Researcher: The target is a peptidase inhibitor family I36 protein from Rothia, possibly a single domain of it.

Target sequence: MLASTLALGAIVPLTITPASAVPHCPAGATCLYDDIWFGGRHQTYYNHEVSWIGDYMNDRTSSYVLGATTDREHPYHLFYQHINYGGASFYDRKGKAHSDLRGVYFPGGGNWSDEISSHQHATR

Starting minibinder: SAEENRRALEARLDEAIASGNVEFARLLRSALRDGEQATTPPEYRISEETMARILRRFDDFLASQ

Modeller: All structures and binding effects here are computed predictions, not experimental measurements.

Researcher: What is the verdict on the binder's leucine 9 to phenylalanine with arginine 12 to histidine?

Modeller: Detrimental, in the prediction. In the binder's first helix, Leu9 rests against target Trp37, while Arg12 forms a salt bridge with target Asp35 and hydrogen bonds to the backbone of Ile36 and Trp37. The mutant has no reliable pose. Histidine probably lacks the reach and charge to replace arginine, but either mutation could be responsible.

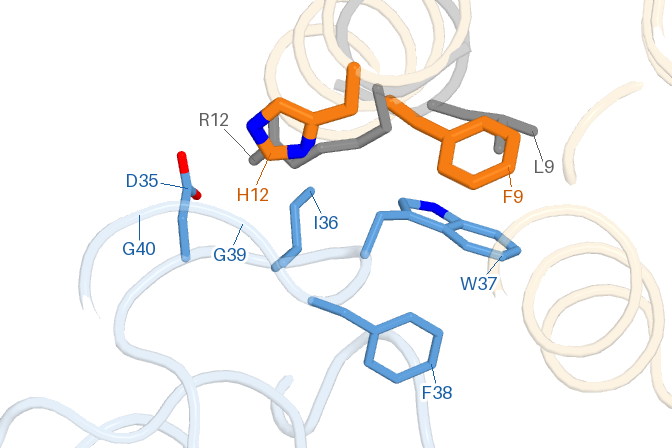
Leucine 9 to phenylalanine and arginine 12 to histidine on the earlier pose, near target Asp35 and Trp37, with old side chains gray, new ones orange and target residues blue. Only one of the repeated predictions is pictured each time, with dashes for its possible hydrogen bonds; the text counts only contacts that most of the models share.

Researcher: Is leucine 28 to valine an improvement or a regression over the current lead, still the starting design?

Modeller: Neither; predicted binding is on par. Leu28, in the second helix, touches target Phe38, whereas valine touches neighbouring Trp37. One hydrophobic contact seems to replace another, and leucine stays.

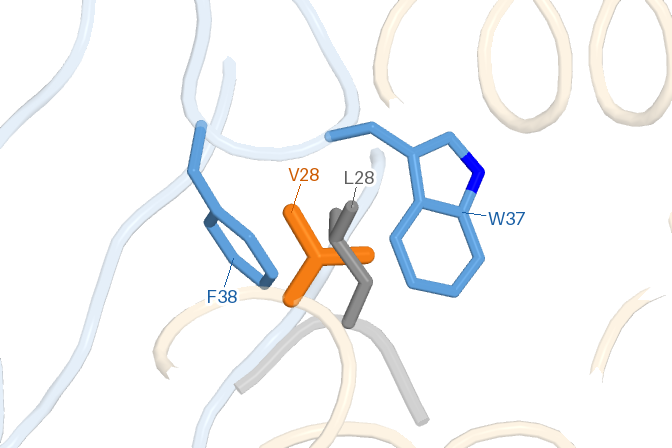
Leucine 28 to valine beside target Trp37 and Phe38.

Researcher: Is binding impaired by leucine 27 to lysine?

Modeller: Yes, it is predicted to suffer. Binder Leu27 lies against target Phe38 and Val65, and with lysine the model finds no convincing placement. Burying a charge on that nonpolar patch is probably costly.

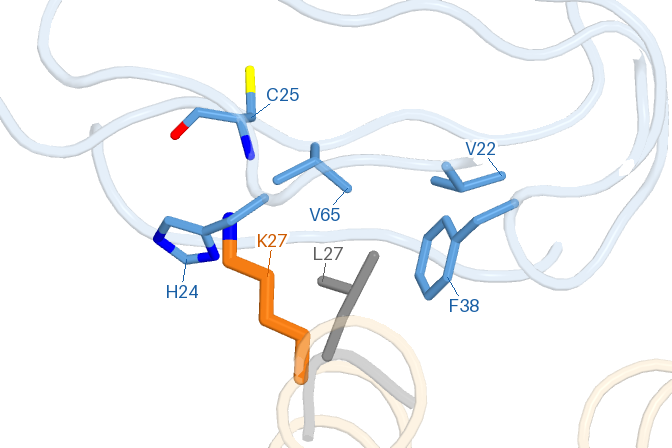
Leucine 27 to lysine on the earlier pose, near target Phe38 and Val65.

Researcher: Is phenylalanine 24 to lysine with tyrosine 44 to leucine better, worse or the same?

Modeller: Worse, by prediction. Phe24 in the second helix contacts target Val22, and Tyr44 in the binder's loop leans on target Arg102. With both rings gone, the pose is uncertain, and I cannot separate the two effects.

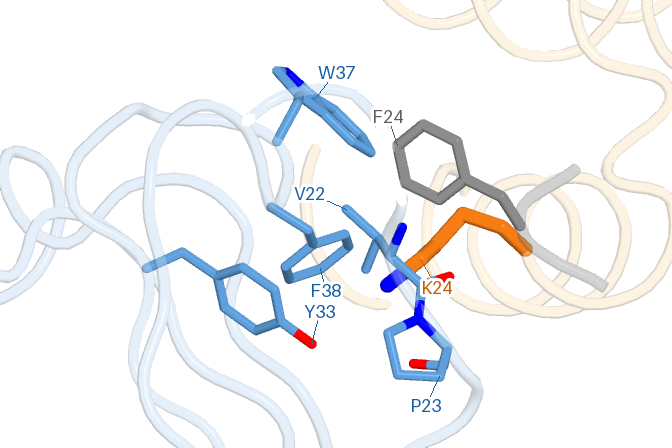
Phenylalanine 24 to lysine on the earlier pose, with target Val22, Pro23 and Phe38.

Researcher: Does asparagine 5 to aspartate undermine what the current lead does well?

Modeller: No, it builds on it with a large predicted gain. Aspartate keeps asparagine's hydrogen bond from the first helix to target Trp37, packs against Trp37 and Asp100, and adds a salt bridge to Arg102. That pairing apparently outweighs the like charge of nearby Asp100. In the binder's loop, Glu43 gains a hydrogen bond to target Tyr105, and Tyr44 reaches Gly103. This becomes the current lead.

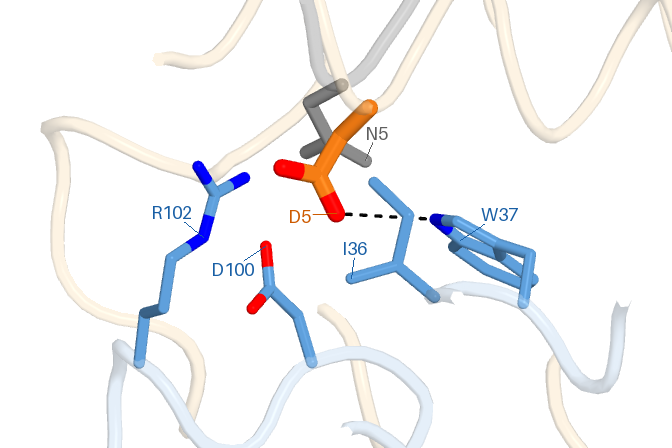
Asparagine 5 to aspartate among target Trp37, Asp100 and Arg102.

Researcher: Your verdict on glutamate 23 to asparagine with aspartate 34 to glutamate?

Modeller: Beneficial, as modelled, and both carry forward. In the second helix, Glu23 only grazes target His24, and asparagine makes no lasting contact. Asp34 hardly reaches target Lys96, but the longer glutamate forms a salt bridge with it. Binder Ala31 also gains contact with target Trp37. The bridge is a plausible cause, though neither mutation is tested alone.

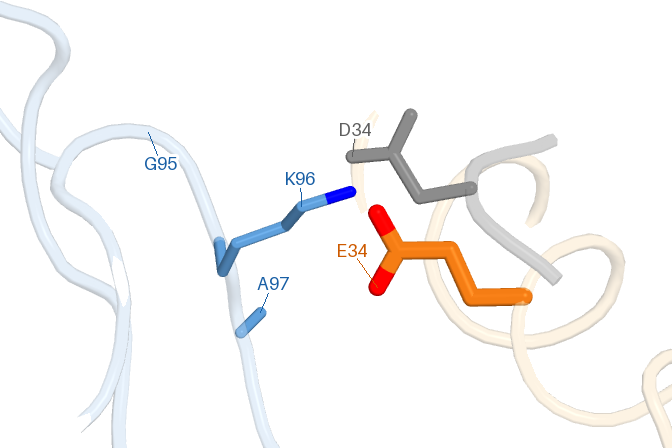
Aspartate 34 to glutamate beside target Lys96 and Ala97.

Researcher: Is glutamate 34 to tyrosine an improvement or a regression?

Modeller: A predicted regression. The salt bridge to target Lys96 disappears, and tyrosine merely brushes it. Together with the earlier aspartate, this suggests the position benefits from both negative charge and reach.

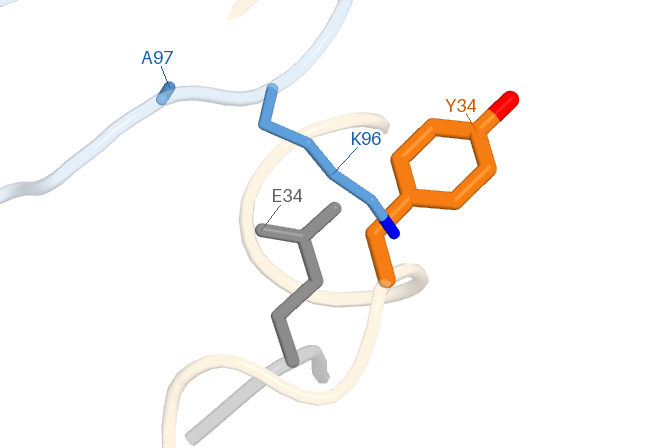
Glutamate 34 to tyrosine near target Lys96 and Ala97.

Researcher: Do leucine 9 to lysine and tyrosine 44 to phenylalanine together impair binding?

Modeller: Yes, severely, in the prediction. Leu9 sits on target Trp37 and Tyr44 on target Arg102 and Gly103, but the mutant has no dependable pose. Putting a charge in place of leucine is the more drastic change, although this pair cannot assign blame.

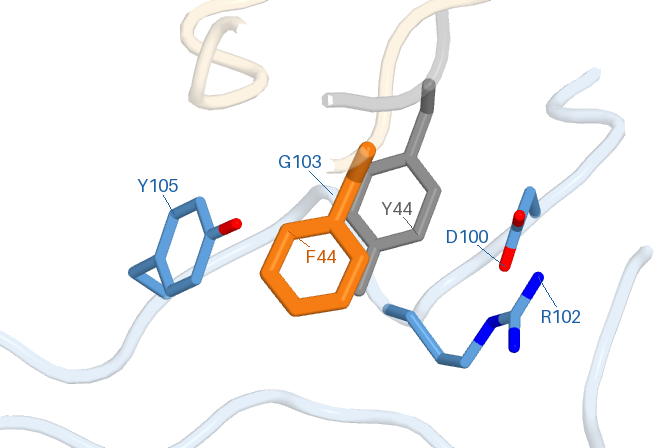
Tyrosine 44 to phenylalanine with target Arg102, Gly103 and Tyr105.

Researcher: Is tyrosine 44 to phenylalanine alone better, worse or the same?

Modeller: About the same in predicted binding, so it is not adopted. The ring still meets target Arg102 and Gly103, making the hydroxyl look dispensable. That points to Lys9 as the previous mutant's problem.

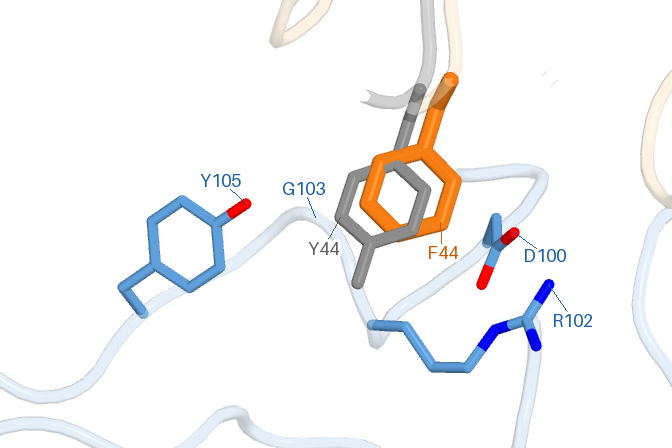
Tyrosine 44 to phenylalanine beside target Arg102 and Gly103.

Researcher: Does leucine 28 to serine with alanine 31 to serine undermine the current lead?

Modeller: Yes, predicted binding falls sharply. Leu28 covers target Phe38, and Ala31 fits against both Trp37 and Phe38. With the serines, no trustworthy pose emerges. Since valine is tolerated at 28, these target rings probably need nonpolar partners, though either serine might dominate the loss.

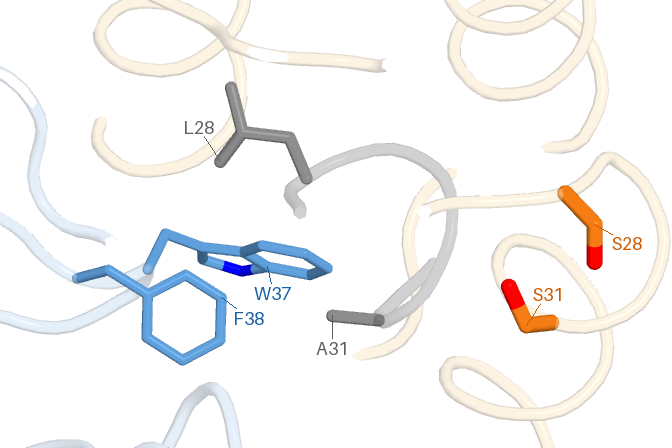
Leucine 28 to serine and alanine 31 to serine on the earlier pose, by target Trp37 and Phe38.

Researcher: What is the verdict on tyrosine 44 to phenylalanine with isoleucine 46 to phenylalanine?

Modeller: Beneficial, by prediction, and both join the current lead. Ile46, in the binder's loop, scarcely touches target Trp37, whereas phenylalanine packs against it. Phe44 keeps target Arg102 and Gly103 and adds Asp100. Because Phe44 alone is neutral, the larger ring at 46 likely supplies the gain, perhaps with help from 44.

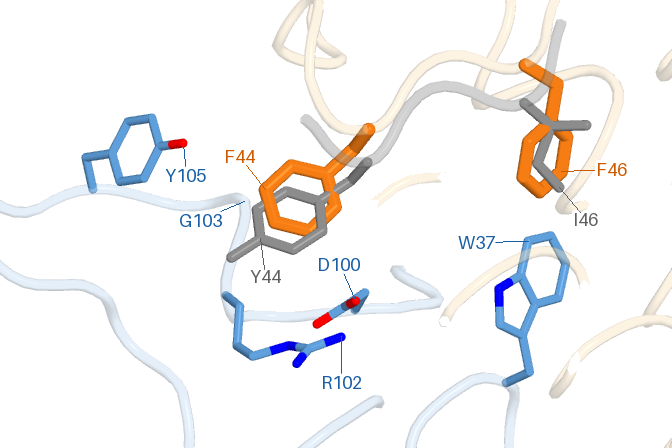
Tyrosine 44 to phenylalanine and isoleucine 46 to phenylalanine, with target Trp37, Asp100 and Arg102.

Researcher: Is arginine 26 to lysine an improvement or a regression?

Modeller: Neither; the model puts them level. The swap preserves the charge in the second helix, and neither side chain has a persistent target contact. Arginine stays.

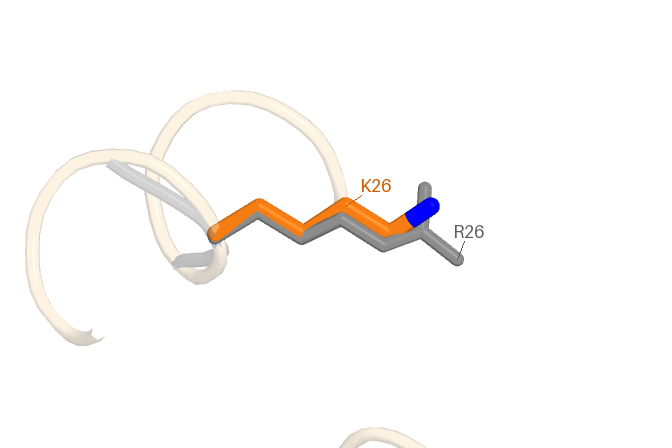
Arginine 26 to lysine, with the old binder laid onto the new pose and no target residue close enough to draw.

Researcher: Is binding impaired by glutamate 43 to lysine?

Modeller: Yes, the predicted loss is large. Glu43's hydrogen bond to target Tyr105 gives way to lysine packing against Gly103 and Tyr105, and the binder shifts. Its Thr39 meets target Tyr91, but Arg12 loses target Gly39 and Pro41 loses target Gly103. The acid may help hold the loop in position, and a positive charge may be unwelcome near target Arg102.

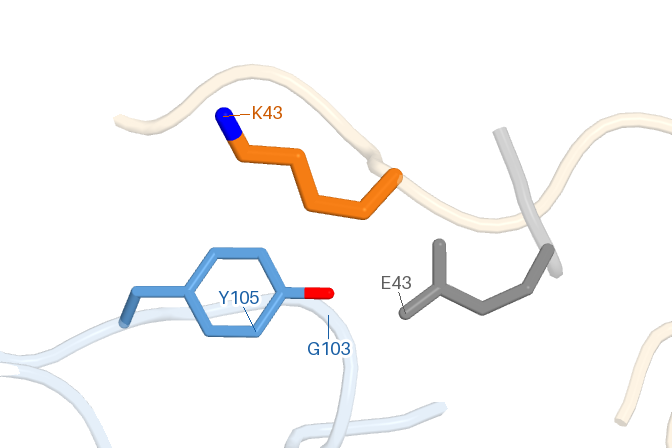
Glutamate 43 to lysine near target Gly103 and Tyr105, with the old binder laid onto the new pose.

Researcher: Is serine 30 to methionine better, worse or the same?

Modeller: Better, as computed, and it becomes the current lead. Ser30 has no stable target contact, while methionine reaches from the second helix to target Val22. Binder Asn23 and Arg26 also settle against target Pro23. The long nonpolar side chain seems to extend the interface along this target loop.

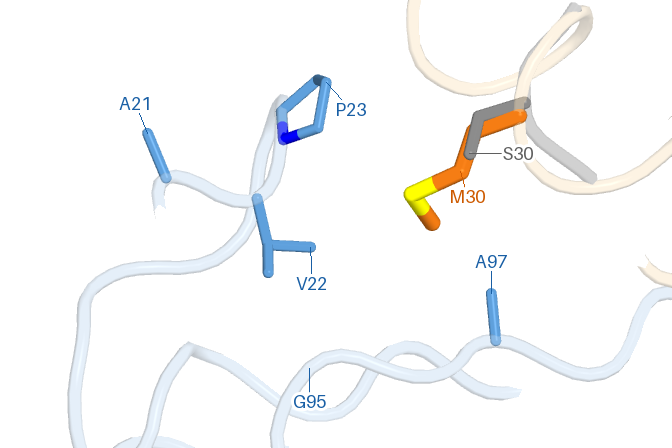
Serine 30 to methionine beside target Val22 and Pro23.

Researcher: Does leucine 9 to glutamate with asparagine 23 to serine undermine the current lead?

Modeller: Yes, heavily, in the prediction. Leu9 contacts target Trp37 and Asn23 contacts target Pro23, and replacing them leaves no credible pose. As with lysine, I suspect the loss of leucine's hydrophobic fit, but Ser23 may contribute.

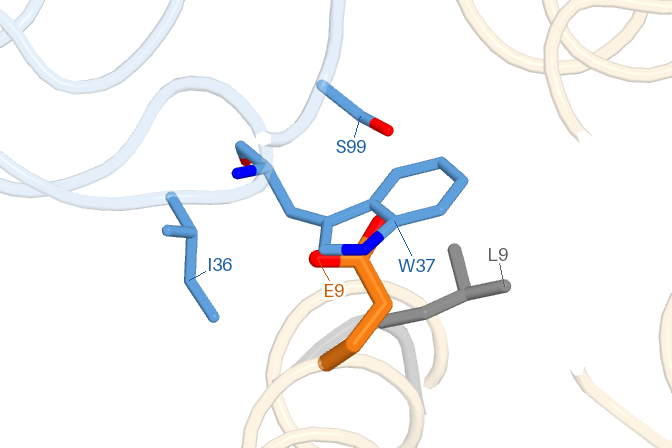
Leucine 9 to glutamate on the earlier pose, near target Ile36 and Trp37.

Researcher: Your verdict on phenylalanine 44 to tryptophan?

Modeller: Neutral, as predicted, so phenylalanine stays. Tryptophan keeps the contacts with target Asp100, Arg102 and Gly103 and adds a hydrogen bond to Tyr105, while binder Pro41 loses Gly103. These changes may cancel out.

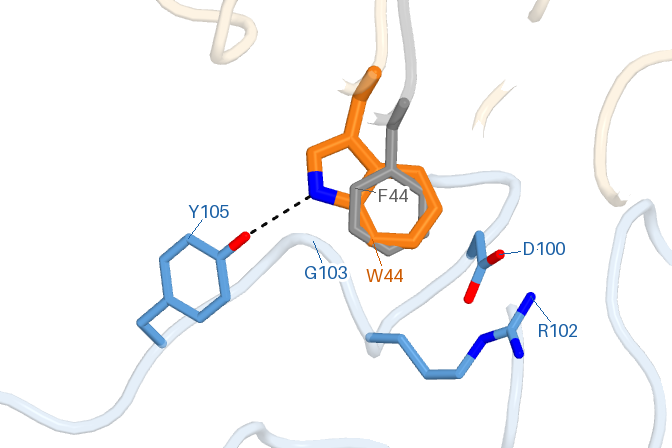
Phenylalanine 44 to tryptophan among target Asp100, Arg102, Gly103 and Tyr105.

Researcher: Which design is best overall?

Modeller: The current lead, which carries Asp5, Asn23, Met30, Glu34, Phe44 and Phe46. It is predicted to bind far better than the starting design, with a confidently modelled interface.

Final sequence: SAEEDRRALEARLDEAIASGNVNFARLLRMALREGEQATTPPEFRFSEETMARILRRFDDFLASQ

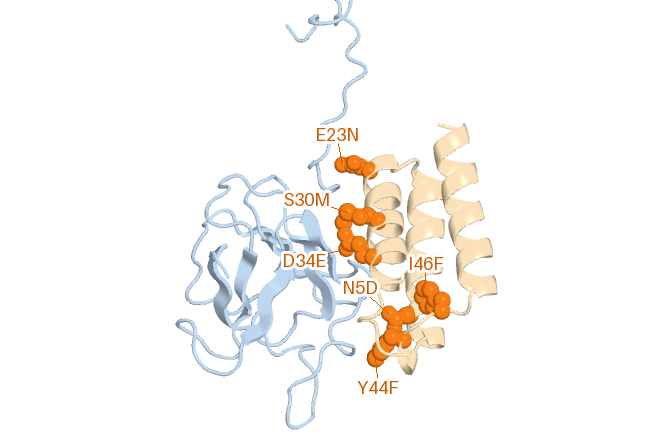
The final complex, with the target pale blue, the binder pale orange and side chains that differ from the start as orange spheres.

Researcher: What does this target want from a binder?

Modeller: The predictions favor a nonpolar surface around target Trp37 and Phe38, supplied by binder Leu9, Phe24, Leu27, Leu28, Ala31, Leu32 and Phe46, and extended to target Val22 by Met30. Position 28 tolerates valine, and position 44 accepts phenylalanine, tyrosine or tryptophan against target Arg102.

Around that core, they favor matched polar partners: binder Asp5 for target Arg102, Arg12 for target Asp35 and the adjoining backbone, and Glu43 for target Tyr105. Glu34 is preferred beside target Lys96, although in the final model it packs there and hydrogen bonds to the Ala97 backbone rather than forming the salt bridge.

They disfavor lysine at 27 or 43 and tyrosine at 34. On the evidence of paired mutations, also avoid a charge at 9 and serines at 28 and 31 together.